# A minibinder against a Saprospirales CBS domain-containing protein

The starting design is a three-helix, 65-residue minibinder that rests its first two helices against a CBS domain-containing protein from a Saprospirales bacterium.

Target sequence: MYNCASDPVSKIMTSDVICVSPNQTMEEVERVFNENAINHLPVVNENREILGMVSKSDVYKVSYGLSVFHNRYKKVYNQSLFRSLLVSDVMTENVASLSKDKSIGVAIGIFKENLFRALPIVEDKVVVGIVTPIDIISKCVAP

Starting design: PTRHARLAENALRESYEAVKGLEDKDEAKNALQYQLNRIESLYKLTDDELKYVRKVFEELYRKIN

Binder helix 1 runs along the target from Leu86 to Tyr73, passing Ser84, Arg83, Ser80 and Tyr77. Helix 2 also meets target Tyr77 and reaches Gly65, Leu66 and Leu81, while the following loop lies against target Asp89 and Glu93. All structures and binding outcomes here are computed predictions, with no measurements behind them. Each mutant is made from, and compared with, the running best.

## L42Q and Y43K

Binder Leu42, at the end of helix 2, only grazes target Leu81, Leu85 and Asp89. Its loop neighbour Tyr43 lies against target Leu81, Ser84 and Leu85 and hydrogen-bonds to Ser84.

The pair is predicted to stabilize the complex and becomes the running best. Gln42 contacts target Val62 and Leu85, while Lys43 bonds to the target's Ser84 backbone and forms a salt bridge with Asp89. The new charge pair plausibly helps, though neither substitution is tested alone.

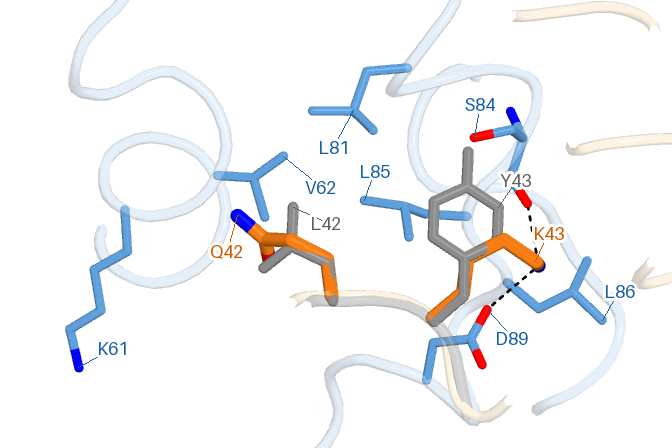
Y43K and L42Q near target Val62, Ser84, Leu85 and Asp89, with old side chains gray, new ones orange and target residues blue. Only one of the repeated predictions is pictured each time, with dashes for its possible hydrogen bonds; the text follows the consensus of the predictions, so the two can differ.

## L7Q and Y34I

In helix 1, Leu7 rests on target Ser84 and Leu86. In helix 2, Tyr34 touches target Leu66 and Phe69 and hydrogen-bonds to the Gly65 backbone.

The predicted effect is strongly negative, and the binder cannot be placed reliably. Making one hydrophobic contact polar while removing an aromatic ring may loosen both helices' hold.

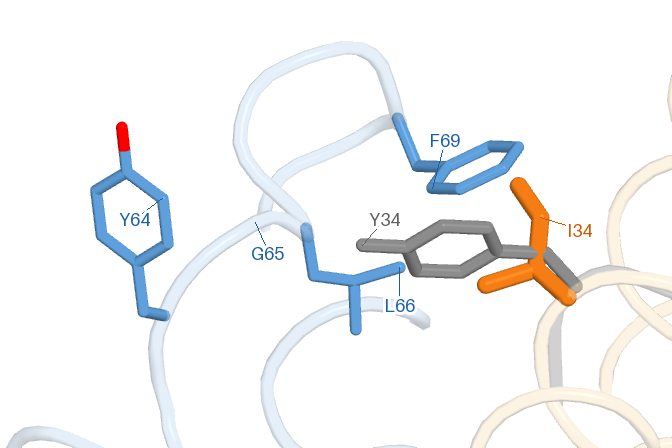
Y34I overlaid on the earlier pose, near target Gly65, Leu66 and Phe69.

## E14Q and K44I

Glu14 in helix 1 hydrogen-bonds to target Ser80 and pairs with Arg83. Lys44 in the binder's loop bonds to target Ser88 and Asp89 and pairs with Glu93.

This mutant is predicted to destabilize the complex greatly. No dependable pose emerges, but neither neutral replacement can form a salt bridge, which is a likely cost.

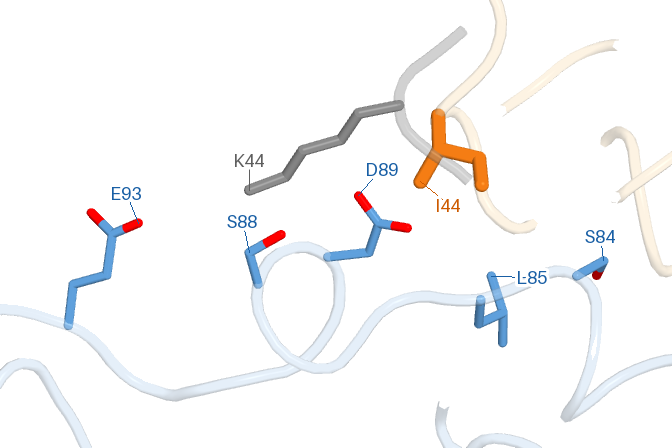
K44I with target Ser88, Asp89 and Glu93.

## E14R, A18D and K43N

Binder Glu14 and Lys43 pair with target Arg83 and Asp89 respectively, and Ala18 in helix 1 sits on target Val76.

Together the substitutions have a large negative predicted effect, leaving the binding geometry uncertain. Arginine may repel target Arg83, aspartate puts a charge by a hydrophobic side chain, and asparagine gives up a salt bridge. Any of these could contribute.

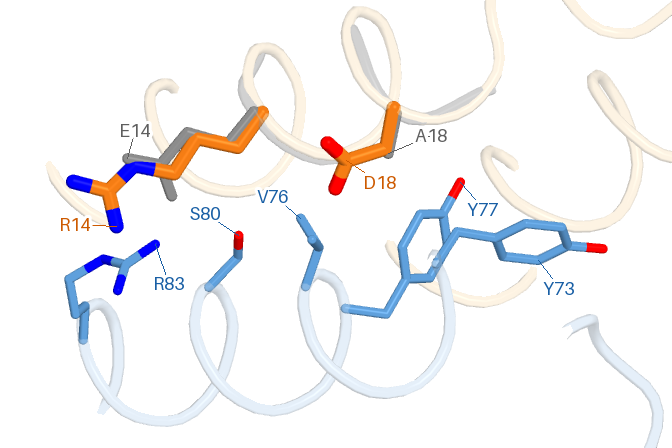
E14R and A18D overlaid on the earlier pose, near target Val76, Ser80 and Arg83.

## A18F and L32I

Binder Ala18 touches target Val76, while Leu32 in helix 2 just reaches target Tyr77.

The mutant is predicted to destabilize the complex. Phe18 keeps target Val76 and adds Tyr73, and Ile32 remains marginal. Binder Glu27 even gains a salt bridge to target Arg72, so the contacts do not explain the decline.

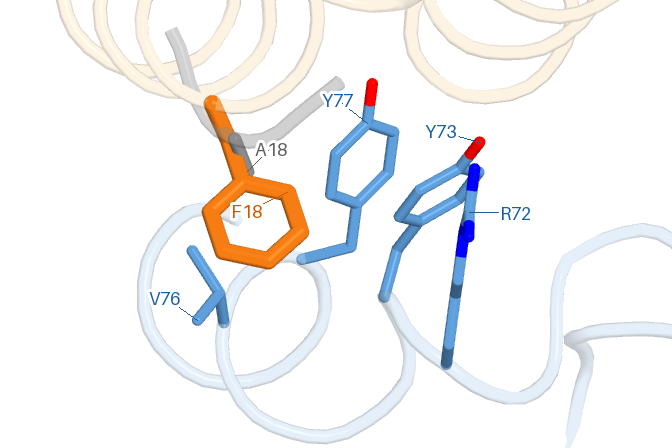
A18F beside target Tyr73 and Val76.

## S15H and E27N

Ser15 in helix 1 lies against target Tyr77 and hydrogen-bonds to it through the binder backbone. Glu27 in helix 2 skims target Phe69, His70 and Tyr73.

Strong destabilization is predicted. His15 still meets target Tyr77 and Asn27 grazes Phe69, but binder Val19 loses target Tyr73. The larger ring at position 15 may keep helix 1 from seating closely.

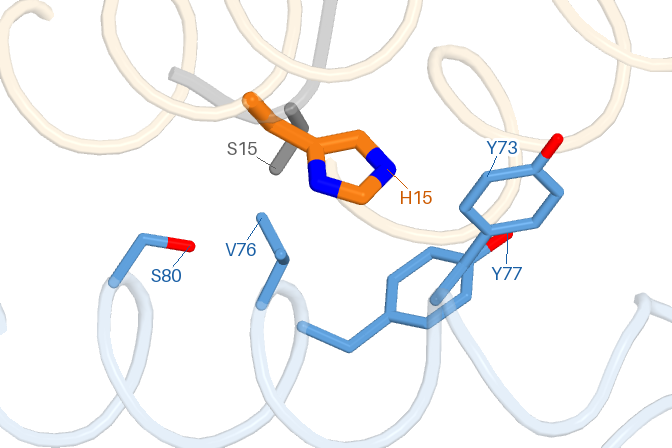
S15H beside target Tyr73, Tyr77 and Ser80.

## E17D, Y34F and E58R

Binder Tyr34 bonds to the backbone of target Gly65 and touches Leu66 and Phe69. Glu17 in helix 1 and Glu58 in helix 3 have no lasting contact with the target.

The predicted effect is positive, and all three substitutions are carried forward. Phe34 lies against target Val68 and Phe69, and binder Arg38 also gains Phe69. This hydrophobic patch may suit a ring without a hydroxyl. Asp17 and Arg58 stay off the interface, though they could contribute indirectly.

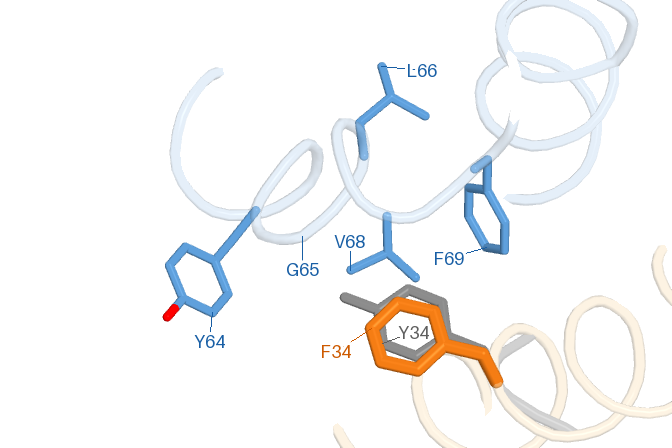
Y34F among target Gly65, Leu66, Val68 and Phe69.

## S15F and Y61K

Binder Ser15 sits against target Tyr77, whereas Tyr61 in helix 3 has no regular partner on the target.

These substitutions are predicted to destabilize the complex markedly. Phe15 reaches target Phe69 and Tyr77, but binder Val19 loses Tyr77 and binder Leu22 loses target Arg72. Crowding at position 15 is again plausible. Lys61 remains off the interface but might affect the binder's fold.

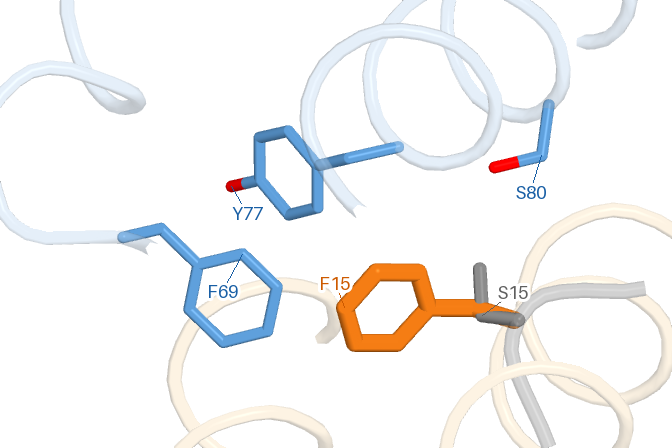
S15F with target Phe69, Tyr77 and Ser80.

## R3A, A11S and R38K

In helix 1, Arg3 bonds to the backbone of target Asn23 and Ala11 rests on target Ser80. Arg38 in helix 2 lies against target Phe69 and Leu81.

The predicted effect is sharply negative, with no trustworthy placement of the binder. Alanine cannot make arginine's side-chain hydrogen bond, serine adds polarity, and lysine lacks the flat guanidinium group that suits aromatic neighbours. Their shares of the loss are unknown.

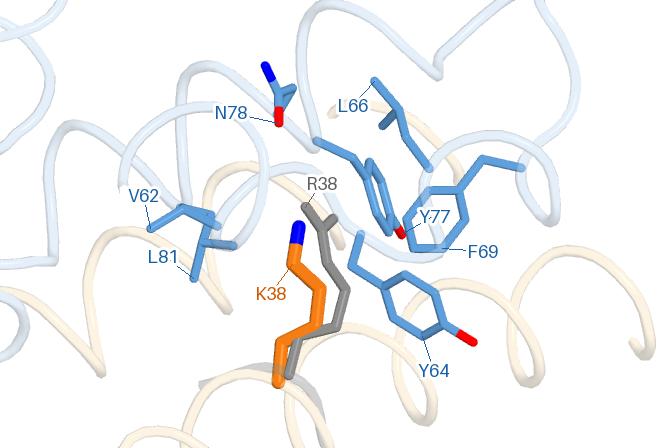
R38K overlaid on the earlier pose, near target Phe69, Asn78 and Leu81.

## A8M and E27D

Ala8 in helix 1 brushes target Ser84. In the running best, binder Glu27 hydrogen-bonds to target Tyr73.

The pair is predicted to destabilize the complex severely. Met8 remains peripheral, Asp27 only grazes target His70, and binder Leu7 loses target Leu86. Aspartate keeps the charge but may be too short to reach target Tyr73, while methionine may disturb its neighbour's packing.

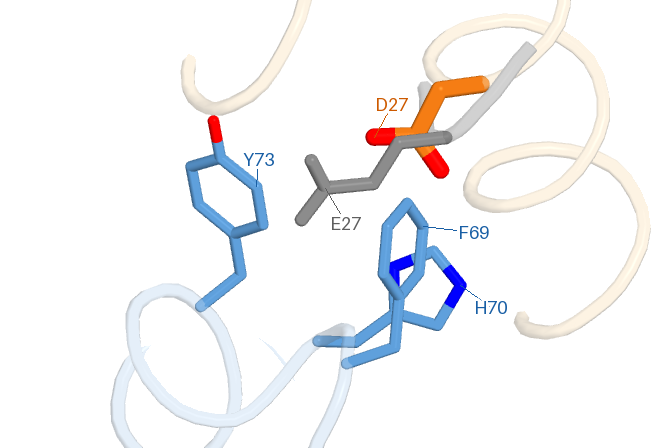
E27D near target Phe69, His70 and Tyr73.

## E14R and E27I

Binder Glu14 engages target Ser80 and Arg83, and binder Glu27 bonds to target Tyr73.

A large negative effect is predicted, and the pose is unresolved. Arg14 would bring a positive charge toward target Arg83, and the Ile27 side chain cannot hydrogen-bond, so polar contacts on both helices probably suffer.

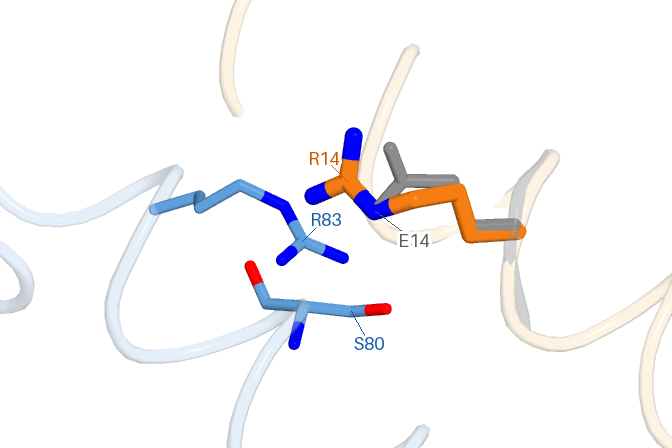
E14R overlaid on the earlier pose, beside target Ser80 and Arg83.

## L7E, A8Q and E14T

All three sites lie in helix 1: Leu7 contacts target Ser84 and Leu86, Ala8 skims Ser84, and Glu14 engages target Ser80 and Arg83.

The mutant is predicted to destabilize the complex greatly and yields no reliable arrangement. A likely reason is that the helix gives up a hydrophobic contact and a salt bridge at once.

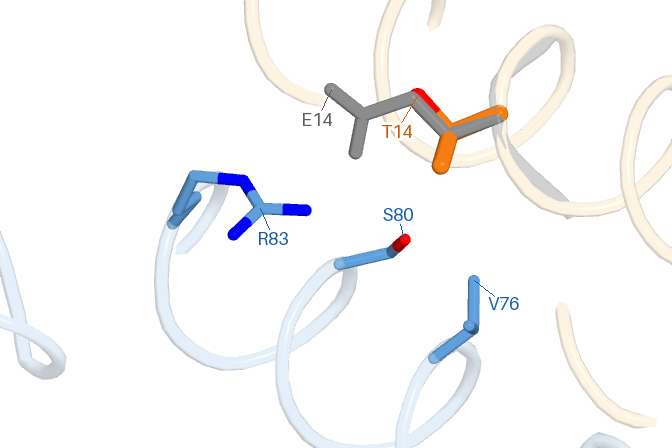
E14T overlaid on the earlier pose, near target Val76, Ser80 and Arg83.

## A18V and K43M

Binder Ala18 meets target Val76. Binder Lys43 lies along target Ser84, Leu85 and Asp89, bonding to the Ser84 backbone and pairing with Asp89.

Here the predicted effect is strongly negative. Val18 adds target Tyr73 and Tyr77, while Met43 still touches Ser84 and Leu85 but loses both polar interactions. Methionine has similar reach to lysine, which suggests that the charged tip matters, although bulk at position 18 may also cost.

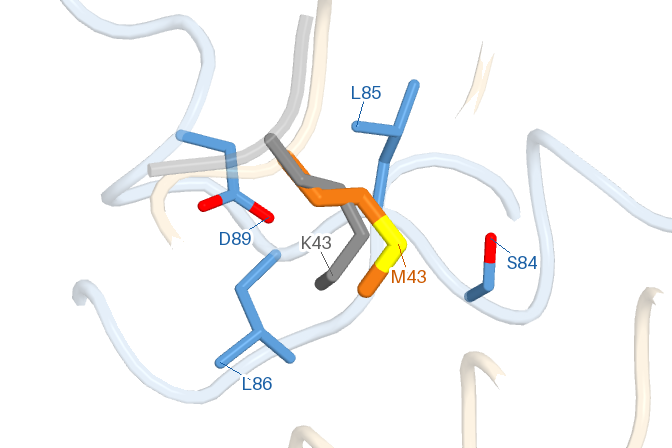
K43M beside target Ser84, Leu85 and Asp89.

## S15H, L32M and K44R

Binder Ser15 contacts target Tyr77, which binder Leu32 scarcely reaches. Binder Lys44 engages target Ser88, Asp89 and Glu93.

The combination is predicted to destabilize the complex substantially. Arg44 keeps the lysine's contacts and adds a bond to the target's Asp89 backbone, and Met32 has no steady partner. His15 stays on target Tyr77, but binder Val19 loses it. Bulk at position 15 is once more a reasonable suspect.

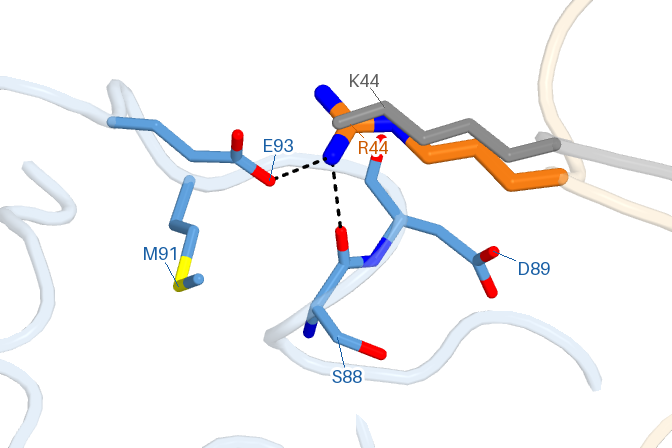
K44R with target Ser88, Asp89 and Glu93.

## L7Q, R38G and K43R

Binder Leu7 rests on target Ser84 and Leu86, binder Arg38 meets target Phe69 and Leu81, and binder Lys43 pairs with target Asp89.

The predicted effect is heavily negative, and no credible pose results. Arg43 retains the charge, but Gln7 is polar, and Gly38 removes a packing side chain and may weaken helix 2.

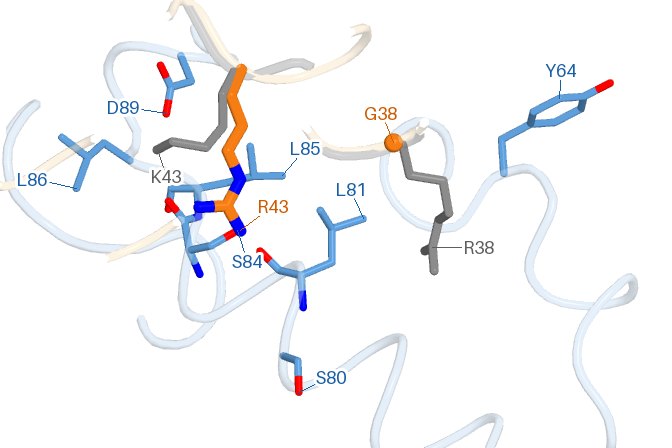
K43R and R38G overlaid on the earlier pose, near target Leu81, Ser84 and Asp89.

## S15G and Q42I

Binder Ser15 has both a packing contact and a backbone hydrogen bond with target Tyr77. Binder Gln42 touches target Val62 and Leu85 and bonds to the Val62 backbone.

This mutant is predicted to stabilize the complex and becomes the running best. Gly15 keeps the backbone bond, and Ile42 rests on target Leu85. Glycine may leave room for the tyrosine ring while isoleucine suits a hydrophobic neighbour, but their effects are not separated. Target Ser80 now hydrogen-bonds to binder Gln35 instead of Glu14. That switch also accompanies unfavorable mutants at position 15, so it cannot alone explain the gain.

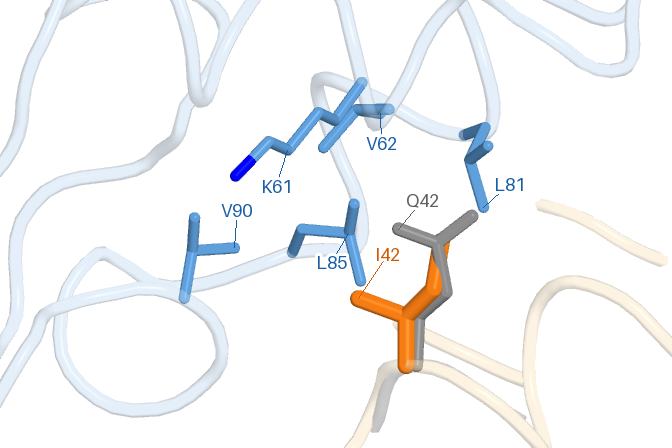
Q42I among target Val62, Leu81 and Leu85.

## L22R and I39Q

Leu22, in the loop after helix 1, lies against target Arg72 and Tyr73. Ile39 in helix 2 lightly touches target Leu81.

The predicted effect is negative. Arg22 comes close to target Arg72, Gln39 stays marginal, and binder Glu27 loses its hydrogen bond to target Tyr73. Repulsion between the arginines is a likely contributor.

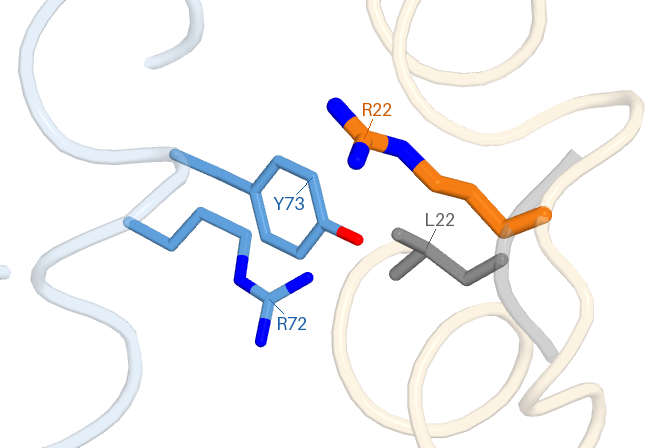
L22R beside target Arg72 and Tyr73.

## L7V and Q35E

Binder Leu7 contacts target Ser84 and Leu86. Gln35 in helix 2 lies against target Tyr77 and hydrogen-bonds to its backbone and to Ser80.

The pair is predicted to destabilize the complex strongly, leaving the binder's position in doubt. Charged glutamate cannot donate a hydrogen bond to a backbone carbonyl as glutamine can, and valine may be too short to replace leucine.

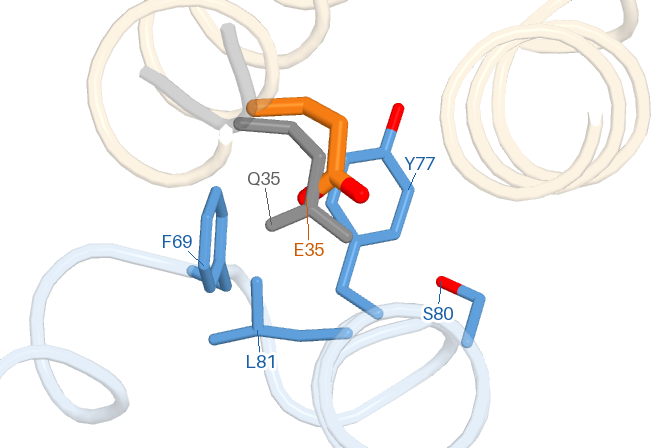
Q35E overlaid on the earlier pose, near target Tyr77, Ser80 and Leu81.

## L7F, E27N and K44Q

Binder Leu7 sits on target Ser84 and Leu86. Binder Glu27 now pairs with target Arg72 and bonds to Tyr73, while binder Lys44 holds target Ser88, Asp89 and Glu93.

The predicted effect is large and negative. Phe7 keeps the leucine's partners, but Asn27 and Gln44 only graze target Tyr73 and Asp89 respectively. Losing salt bridges at both ends of the interface is the likeliest reason.

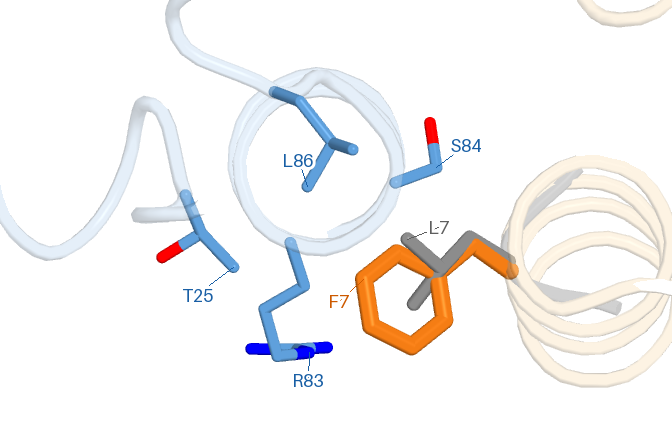
L7F near target Thr25, Ser84 and Leu86.

## The final design

The overall best is the mutant that introduces S15G and Q42I. Relative to the start it carries S15G, E17D, Y34F, L42I, Y43K and E58R. It is predicted to form a much more stable complex, with a confidently modelled interface.

Final sequence: PTRHARLAENALREGYDAVKGLEDKDEAKNALQFQLNRIESIKKLTDDELKYVRKVFRELYRKIN

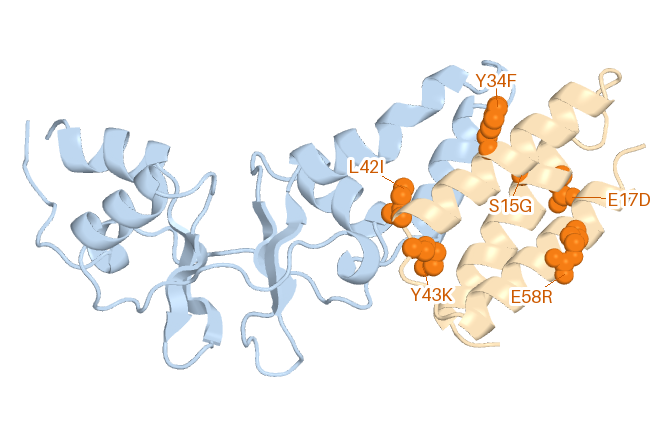
The final complex, with the target pale blue, the binder pale orange and side chains that differ from the start as orange spheres.

## What this target wants from a binder

Every mutant combines substitutions, so preferences at single positions are inferences. The predictions favor complementary charges spread around the interface: binder Glu14 and Glu27 opposite target Arg83 and Arg72, and binder Lys43 and Lys44 opposite target Asp89 and Glu93.

Where helix 1 crosses target Val76, Tyr77 and Ser80, they favor small binder residues (Ala11, Gly15 and Ala18), with Gln35 on helix 2 supplying a hydrogen-bond donor. The favored hydrophobic contacts put binder Leu7 on target Leu86, binder Val19 and Leu22 on target Tyr73, binder Phe34 on target Val68 and Phe69, and binder Ile42 on target Leu85. The long side chain of binder Arg38 spans target Phe69 and Leu81.

The predictions disfavor mutants that enlarge binder positions 15 or 18, make position 7 polar, shorten positions 27 or 38, neutralize the paired charges, or bring a positive charge toward target Arg72 or Arg83. Added contacts from a larger side chain do not by themselves signal better predicted binding.